# Side-chain edits in a minibinder against an HD domain-containing protein

The target is an HD domain-containing protein from Pseudomonadota.

Target sequence: MSPQGLLDFLLTLDGLKAVERRSYPSGMSRPENSAEHSWHCALAALLLEGECAFVVDARHAALLMLMHDVPEIACGDTFVYASERADAEVRERVALEGLLAPLANADAQRLRALWEEFTASQTPEARYANALDRLLPVLHNLSHRGRSWRENGVQLSQVLGRLELVAEVFPTIWSILRSSVEQCFQELQHDT

Starting binder sequence: RRPGFFEIYAQLDALSDDELWAYLRNGNPERPTGSNLPPASEISPALKAEILAEFRAFFRRIAQ

Co-folded model of the target and the binder:
Amino acid sequence: MSPQGLLDFLLTLDGLKAVERRSYPSGMSRPENSAEHSWHCALAALLLEGECAFVVDARHAALLMLMHDVPEIACGDTFVYASERADAEVRERVALEGLLAPLANADAQRLRALWEEFTASQTPEARYANALDRLLPVLHNLSHRGRSWRENGVQLSQVLGRLELVAEVFPTIWSILRSSVEQCFQELQHDT
Amino acid sequence: RRPGFFEIYAQLDALSDDELWAYLRNGNPERPTGSNLPPASEISPALKAEILAEFRAFFRRIAQ
Repeated sequence: MSPQGLLDFLLTLDGLKAVERRSYPSGMSRPENSAEHSWHCALAALLLEGECAFVVDARHAALLMLMHDVPEIACGDTFVYASERADAEVRERVALEGLLAPLANADAQRLRALWEEFTASQTPEARYANALDRLLPVLHNLSHRGRSWRENGVQLSQVLGRLELVAEVFPTIWSILRSSVEQCFQELQHDT
Repeated sequence: RRPGFFEIYAQLDALSDDELWAYLRNGNPERPTGSNLPPASEISPALKAEILAEFRAFFRRIAQ
């Protein structure tokens, strides 16, 4: 495998900067992109280690966060509140394998393993990373008075369901978030 | 001299759907994949075609 494959892959990664999410960064009116989401989650992984209910390797979790949405370059952002089907995972696996094609086998396998670990959500680091992936969009919604939730017709029970993992991994943070989320949804109903 | 940027994606886009699915599942001799992609016989032909069409749109976008 040649260095050209590495250069191709580095340029391919720019595609993540073009993937538009349905959340808004705090203080901004534009949608977040998936590259900045991944960066924000990776930094949060380093910051929130002390709030995790169990021992984790925060550096490894940051790598999981940097890799976890790379398939979106080819298959786009998946709506988190839509029904899940086995075909969603197949779509991501097709995207992943195609994107990795320029890389030597050892490099491709290293990146694949990170994505697989995050997706399986079984290791302590993967559970921690998956909890962060759910936590940050909630913070963004709270900072925007529920804008994305309103725009996308999201219900309180859906948000609380996604936050069950956050409650397990970050129990102290969860107690703060639950109150804020419930208050936010009360306000959304009054603003109807 | 080496090919230009993204030649591998152009090569993959030239494959038939069956060939592309097999490549993504199995790789080639120089890059055997460890992917968990199901065999083509275990996925409906319509879903396979839809998934590959989405991925080919990416190939064509990046090749421009």

All structures and outcomes described here are model predictions, not experimental measurements.

1. One would expect the mutant combining R2→N, P32→E, L47→M and E54→R to bind more weakly than the starting binder. In the starting structure, binder E54 on helix 3 forms a salt bridge with target R91, and binder L47 rests against target D87. Arginine at 54 could turn attraction into repulsion, but the mutant cannot be placed reliably and no edit is tested alone. The starting binder remains the parent sequence.

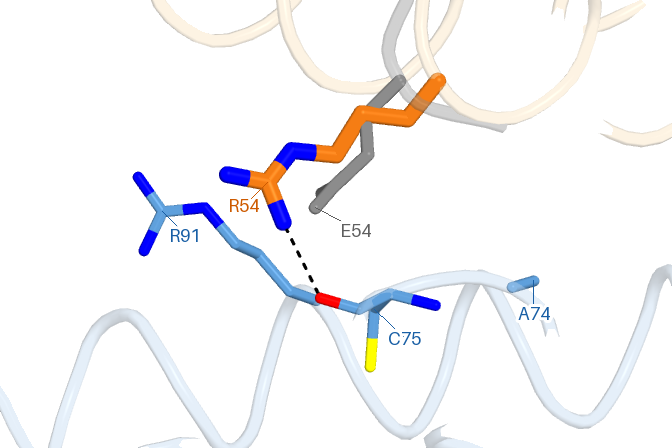
E54→R beside target A74, C75 and R91, with the old side chain in gray, the new one in orange and target residues in blue. Throughout, dashed lines are the polar contacts of just the one model drawn; the description keeps to bonds found in a majority of the models.

2. The predicted effect of R31→N is stronger binding. The binder's loop arginine lies against target A101 but also close to target R112, whereas asparagine only grazes target N105. Relief of repulsion between the arginines plausibly outweighs the lost packing, although contacts also change around binder F5 and F6. The edit enters the parent sequence.

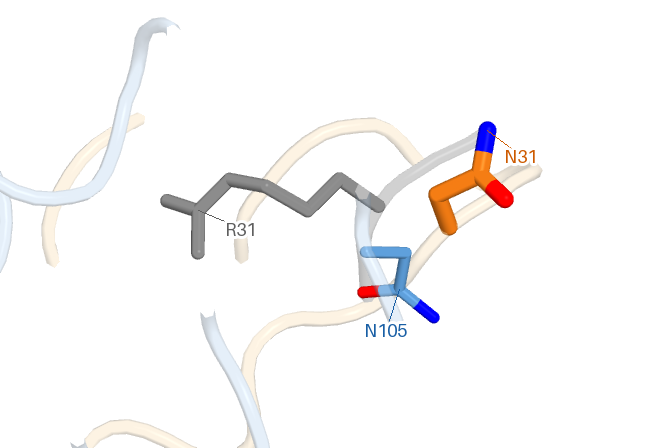
R31→N near target N105, with the old binder superimposed on the new pose.

3. Together, R2→K, F6→Y, N31→F and I62→V give a predicted loss in affinity. Binder F31 gains packing against target A108 and R112, while positions 6 and 62 keep their contacts and position 2 loses only a marginal one. Elsewhere, binder Y9 loses a hydrogen bond to the backbone of target G98. No single edit can be blamed, and none is kept.

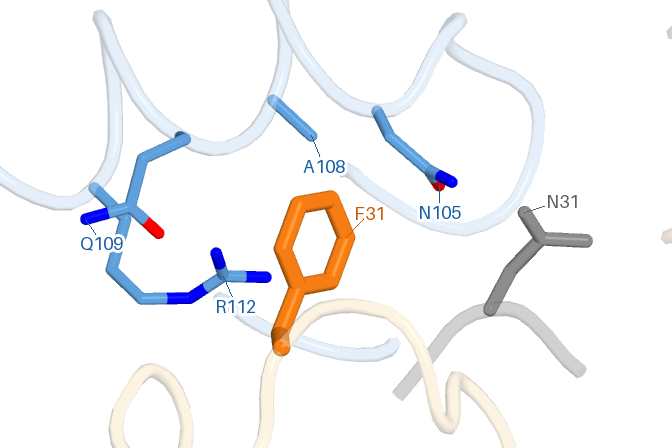
N31→F among target N105, A108, Q109 and R112, with the old binder superimposed on the new pose.

4. With N31→V, G34→A, L37→V and R61→K, modelled binding drops. Of these binder positions, only L37 packs firmly in the parent sequence, against target R93 and V94. Valine may be too short to do so, and replacing glycine may strain the loop. Both ideas are conjecture, because the mutant's placement is uncertain. The parent sequence stands.

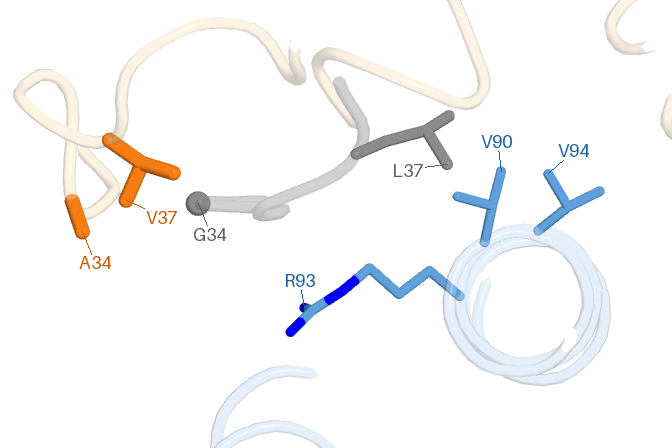
L37→V and G34→A with target V90, R93 and V94, the mutant superimposed on the earlier pose.

5. F55→V is predicted to be highly beneficial. The phenylalanine on binder helix 3 spans target A74, V94, A95 and G98, of which valine retains only V94. In exchange, binder F58 and I62 settle against target T12, and binder R61 hydrogen-bonds to the backbone of target I73. This suggests that the bulky ring holds the end of the helix away from the target. V55 is carried forward.

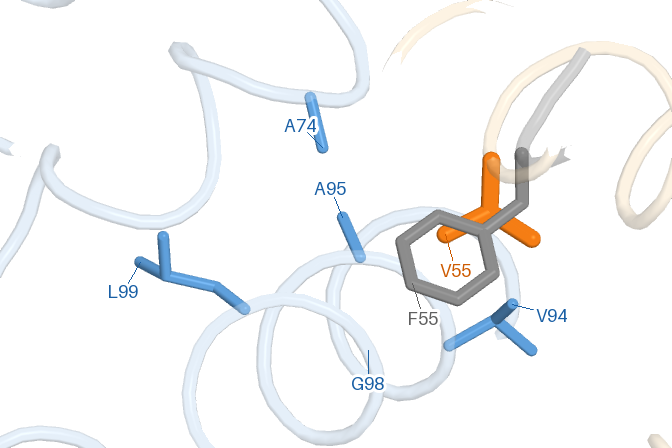
F55→V among target A74, V94, A95, G98 and L99.

6. The I51→A mutant is computed to engage the target more strongly than the parent sequence does. One helical turn from position 55, isoleucine meets target V90, R91 and V94, and alanine keeps the latter two. Binder L47 now reaches target V90, while binder W21 loses it. Here too, a smaller side chain appears to let helix 3 sit more comfortably. A51 is retained.

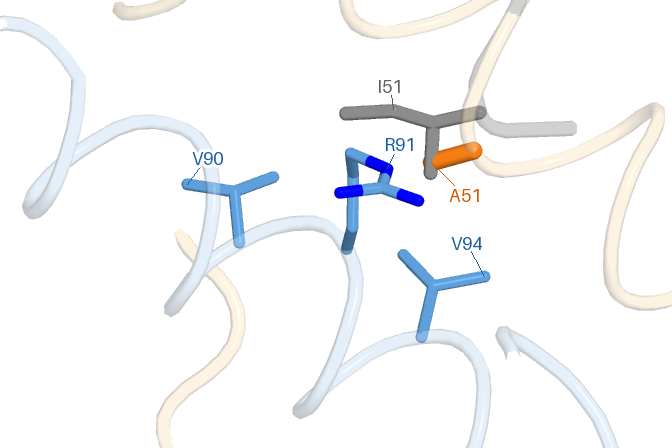
I51→A facing target V90, R91 and V94.

7. One would expect the mutant carrying P3→R, T33→N, I43→V and R61→Q to bind more tightly. Binder positions 33 and 61 give up hydrogen bonds to target R112 and I73, respectively. Binder V43 preserves the contact with target V90, and position 3 still has no lasting partner. The gain may come from new hydrogen bonds between target N105 and binder N31 and P32, though it cannot be assigned to one edit. All four join the parent sequence.

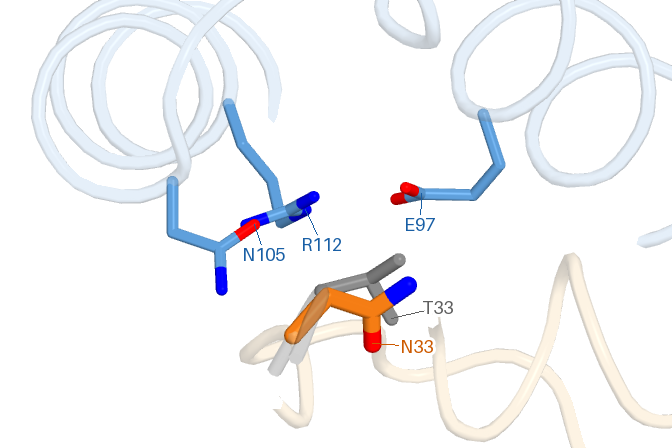
T33→N near target E97, N105 and R112.

8. The expected effect of A51→I is much weaker binding. Restoring isoleucine returns binder position 51 and W21 to target V90, while binder L47 loses target V90 and R91. This reversal supports the inference from mutant 6 that bulk at 51 prevents L47 from seating properly. Alanine stays.

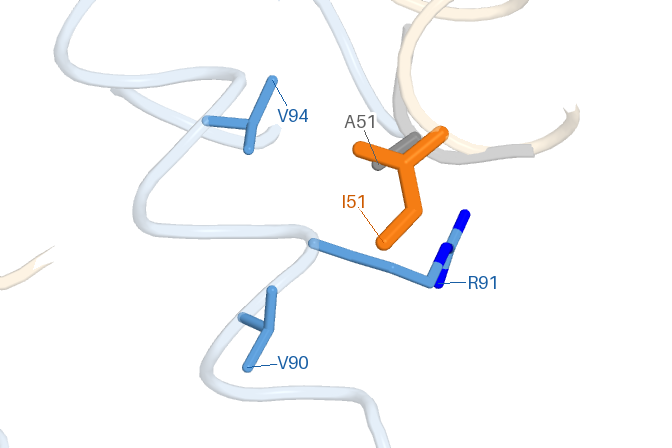
A51→I facing target V90, R91 and V94.

9. For L24→K, the prediction is a loss in affinity. Leucine on binder helix 2 lies against target E97. Although lysine could in principle pair with that glutamate, it finds no stable contact, and the binder shifts on the target. The position seems to need nonpolar packing against the glutamate's carbon chain more than an opposite charge. The edit is dropped.

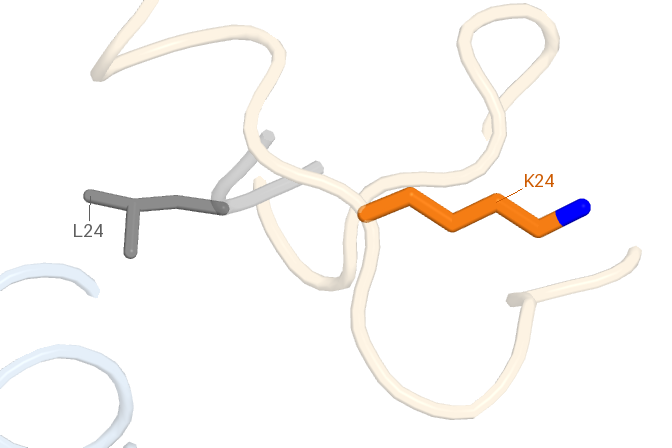
L24→K, with the old binder superimposed on the new pose and no target residue near enough to draw.

10. With S35→V, binding falls in the model. The binder's loop serine sits against target E97, whereas valine makes no persistent contact. Backbone hydrogen bonds from binder N31 and P32 to target N105 also disappear, as does the bond from binder N36 to target E116. A branched, nonpolar residue probably disturbs the loop shape that supports them. Serine is kept.

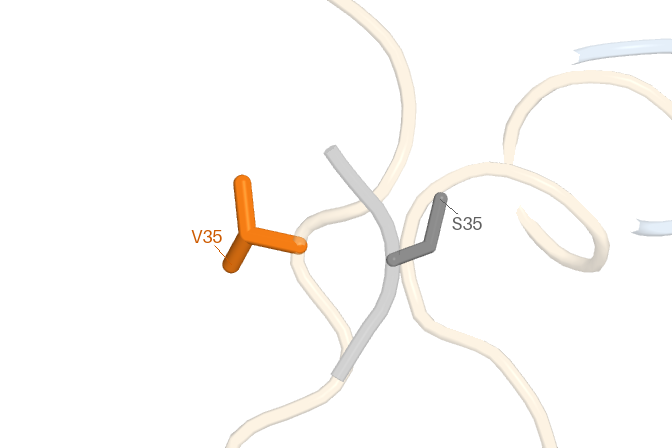
S35→V, with the old binder superimposed on the new pose and no target residue within drawing range.

11. Y9→F is predicted to be inconsequential. Tyrosine on binder helix 1 hydrogen-bonds to target T12 and the backbone of target L99. Phenylalanine lacks the hydroxyl and loses both bonds, but still covers target P102. Either the bonds contribute little net benefit, or a new salt bridge between binder R3 and target D8 compensates. The parent sequence keeps tyrosine.

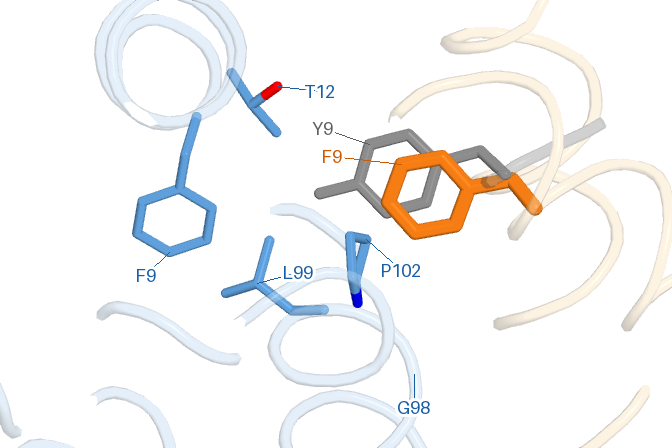
Binder Y9→F among the target's F9, T12, G98, L99 and P102.

12. The L47→Y mutant is computed to engage the target far less strongly than the parent sequence does. On binder helix 3, tyrosine retains leucine's contacts with target D87, V90 and R91, reaches target R85, and hydrogen-bonds to the target backbone at D87 and R91. These added contacts do not explain the loss, though the ring may crowd a closely fitted site. Leucine remains.

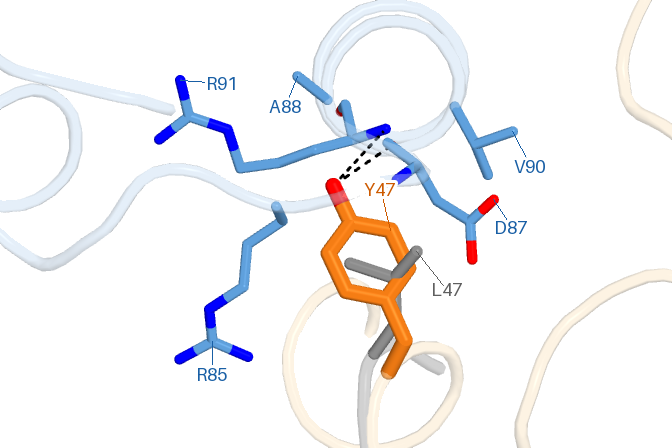
L47→Y beside target R85, D87, A88, V90 and R91.

13. One would expect G34→P to tighten binding. The binder's loop glycine only brushes target Q109 and R112, whereas the proline backbone accepts a hydrogen bond from R112. Binder N33 also gains a hydrogen bond to target N105, and binder L24 reaches target V94. Proline restricts backbone motion and may hold the loop in a shape suited to these partners. The edit is adopted.

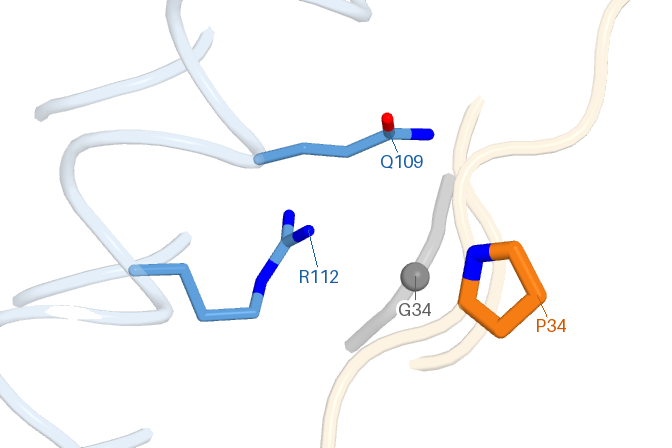
G34→P near target Q109 and R112.

14. L37→I is expected to leave binding neither stronger nor weaker. In the binder loop, isoleucine preserves leucine's packing against target R93 and V94 and adds target E97, while binder L24 loses target V94. The site apparently accepts either of these equally sized hydrophobic residues. The parent sequence is unchanged.

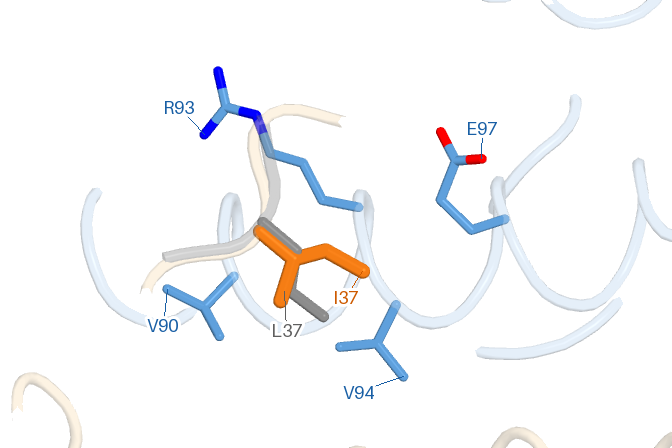
L37→I beside target V90, R93, V94 and E97.

15. For E50→D, the prediction is no real difference in affinity. Glutamate on binder helix 3 forms a salt bridge with target R91, which the shorter aspartate does not sustain. Binder E54 also pairs with that arginine, perhaps making the bridge from position 50 dispensable. The edit is not carried forward.

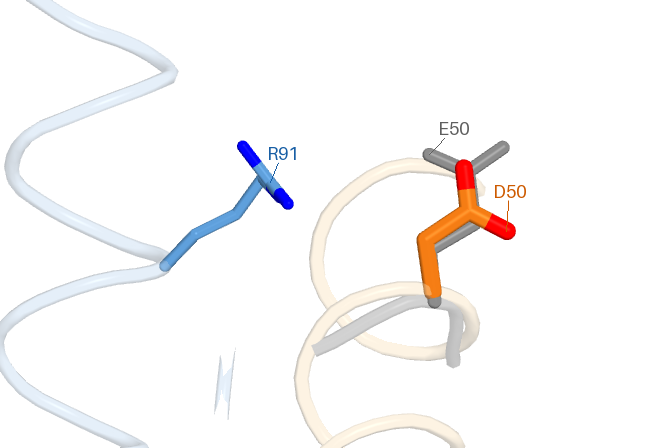
E50→D near target R91.

The best design overall is mutant 13, which is predicted to bind far better than the starting binder. It carries P3→R, R31→N, T33→N, G34→P, I43→V, I51→A, F55→V and R61→Q.

Final binder sequence: RRRGFFEIYAQLDALSDDELWAYLRNGNPENPNPSNLPPASEVSPALKAEALAEVRAFFRQIAQ

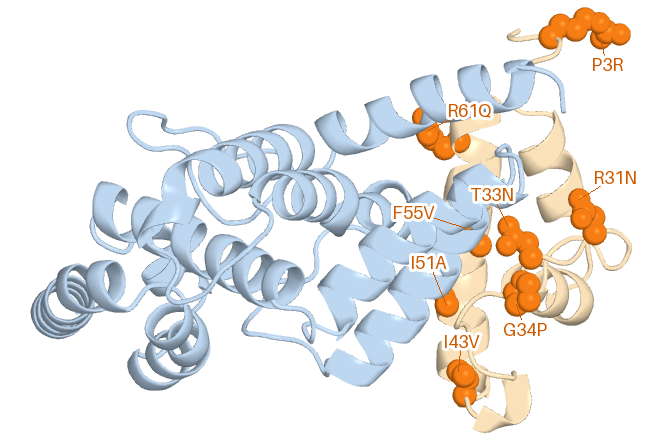
The final complex, with the target in pale blue, the binder in pale orange and side chains that differ from the start as orange spheres.

The predictions favor a binder whose helix 3 presents compact nonpolar side chains to target D87, V90, R91 and V94: leucine at 47, alanine at 51 and valine at 55. Alongside them, binder E54 pairs with target R91, and binder F58 covers target T12, I73, A74 and L99, although neither is tested alone. Binder F5, F6, I8 and Y9 extend the interface across target D8, L11, A101 and P102, with phenylalanine serving about as well at 9. Near target V94 and E97, the binder does well with leucine at 24 and either leucine or isoleucine at 37.

Against target N105, Q109, R112 and E116, the predictions favor a hydrogen-bonding binder loop with asparagine at 31, proline at 34 and serine at 35. They argue against arginine at 31, lysine at 24 and valine at 35. Above all, they disfavor added bulk at 47, 51 and 55, even when the larger side chain touches more of the target.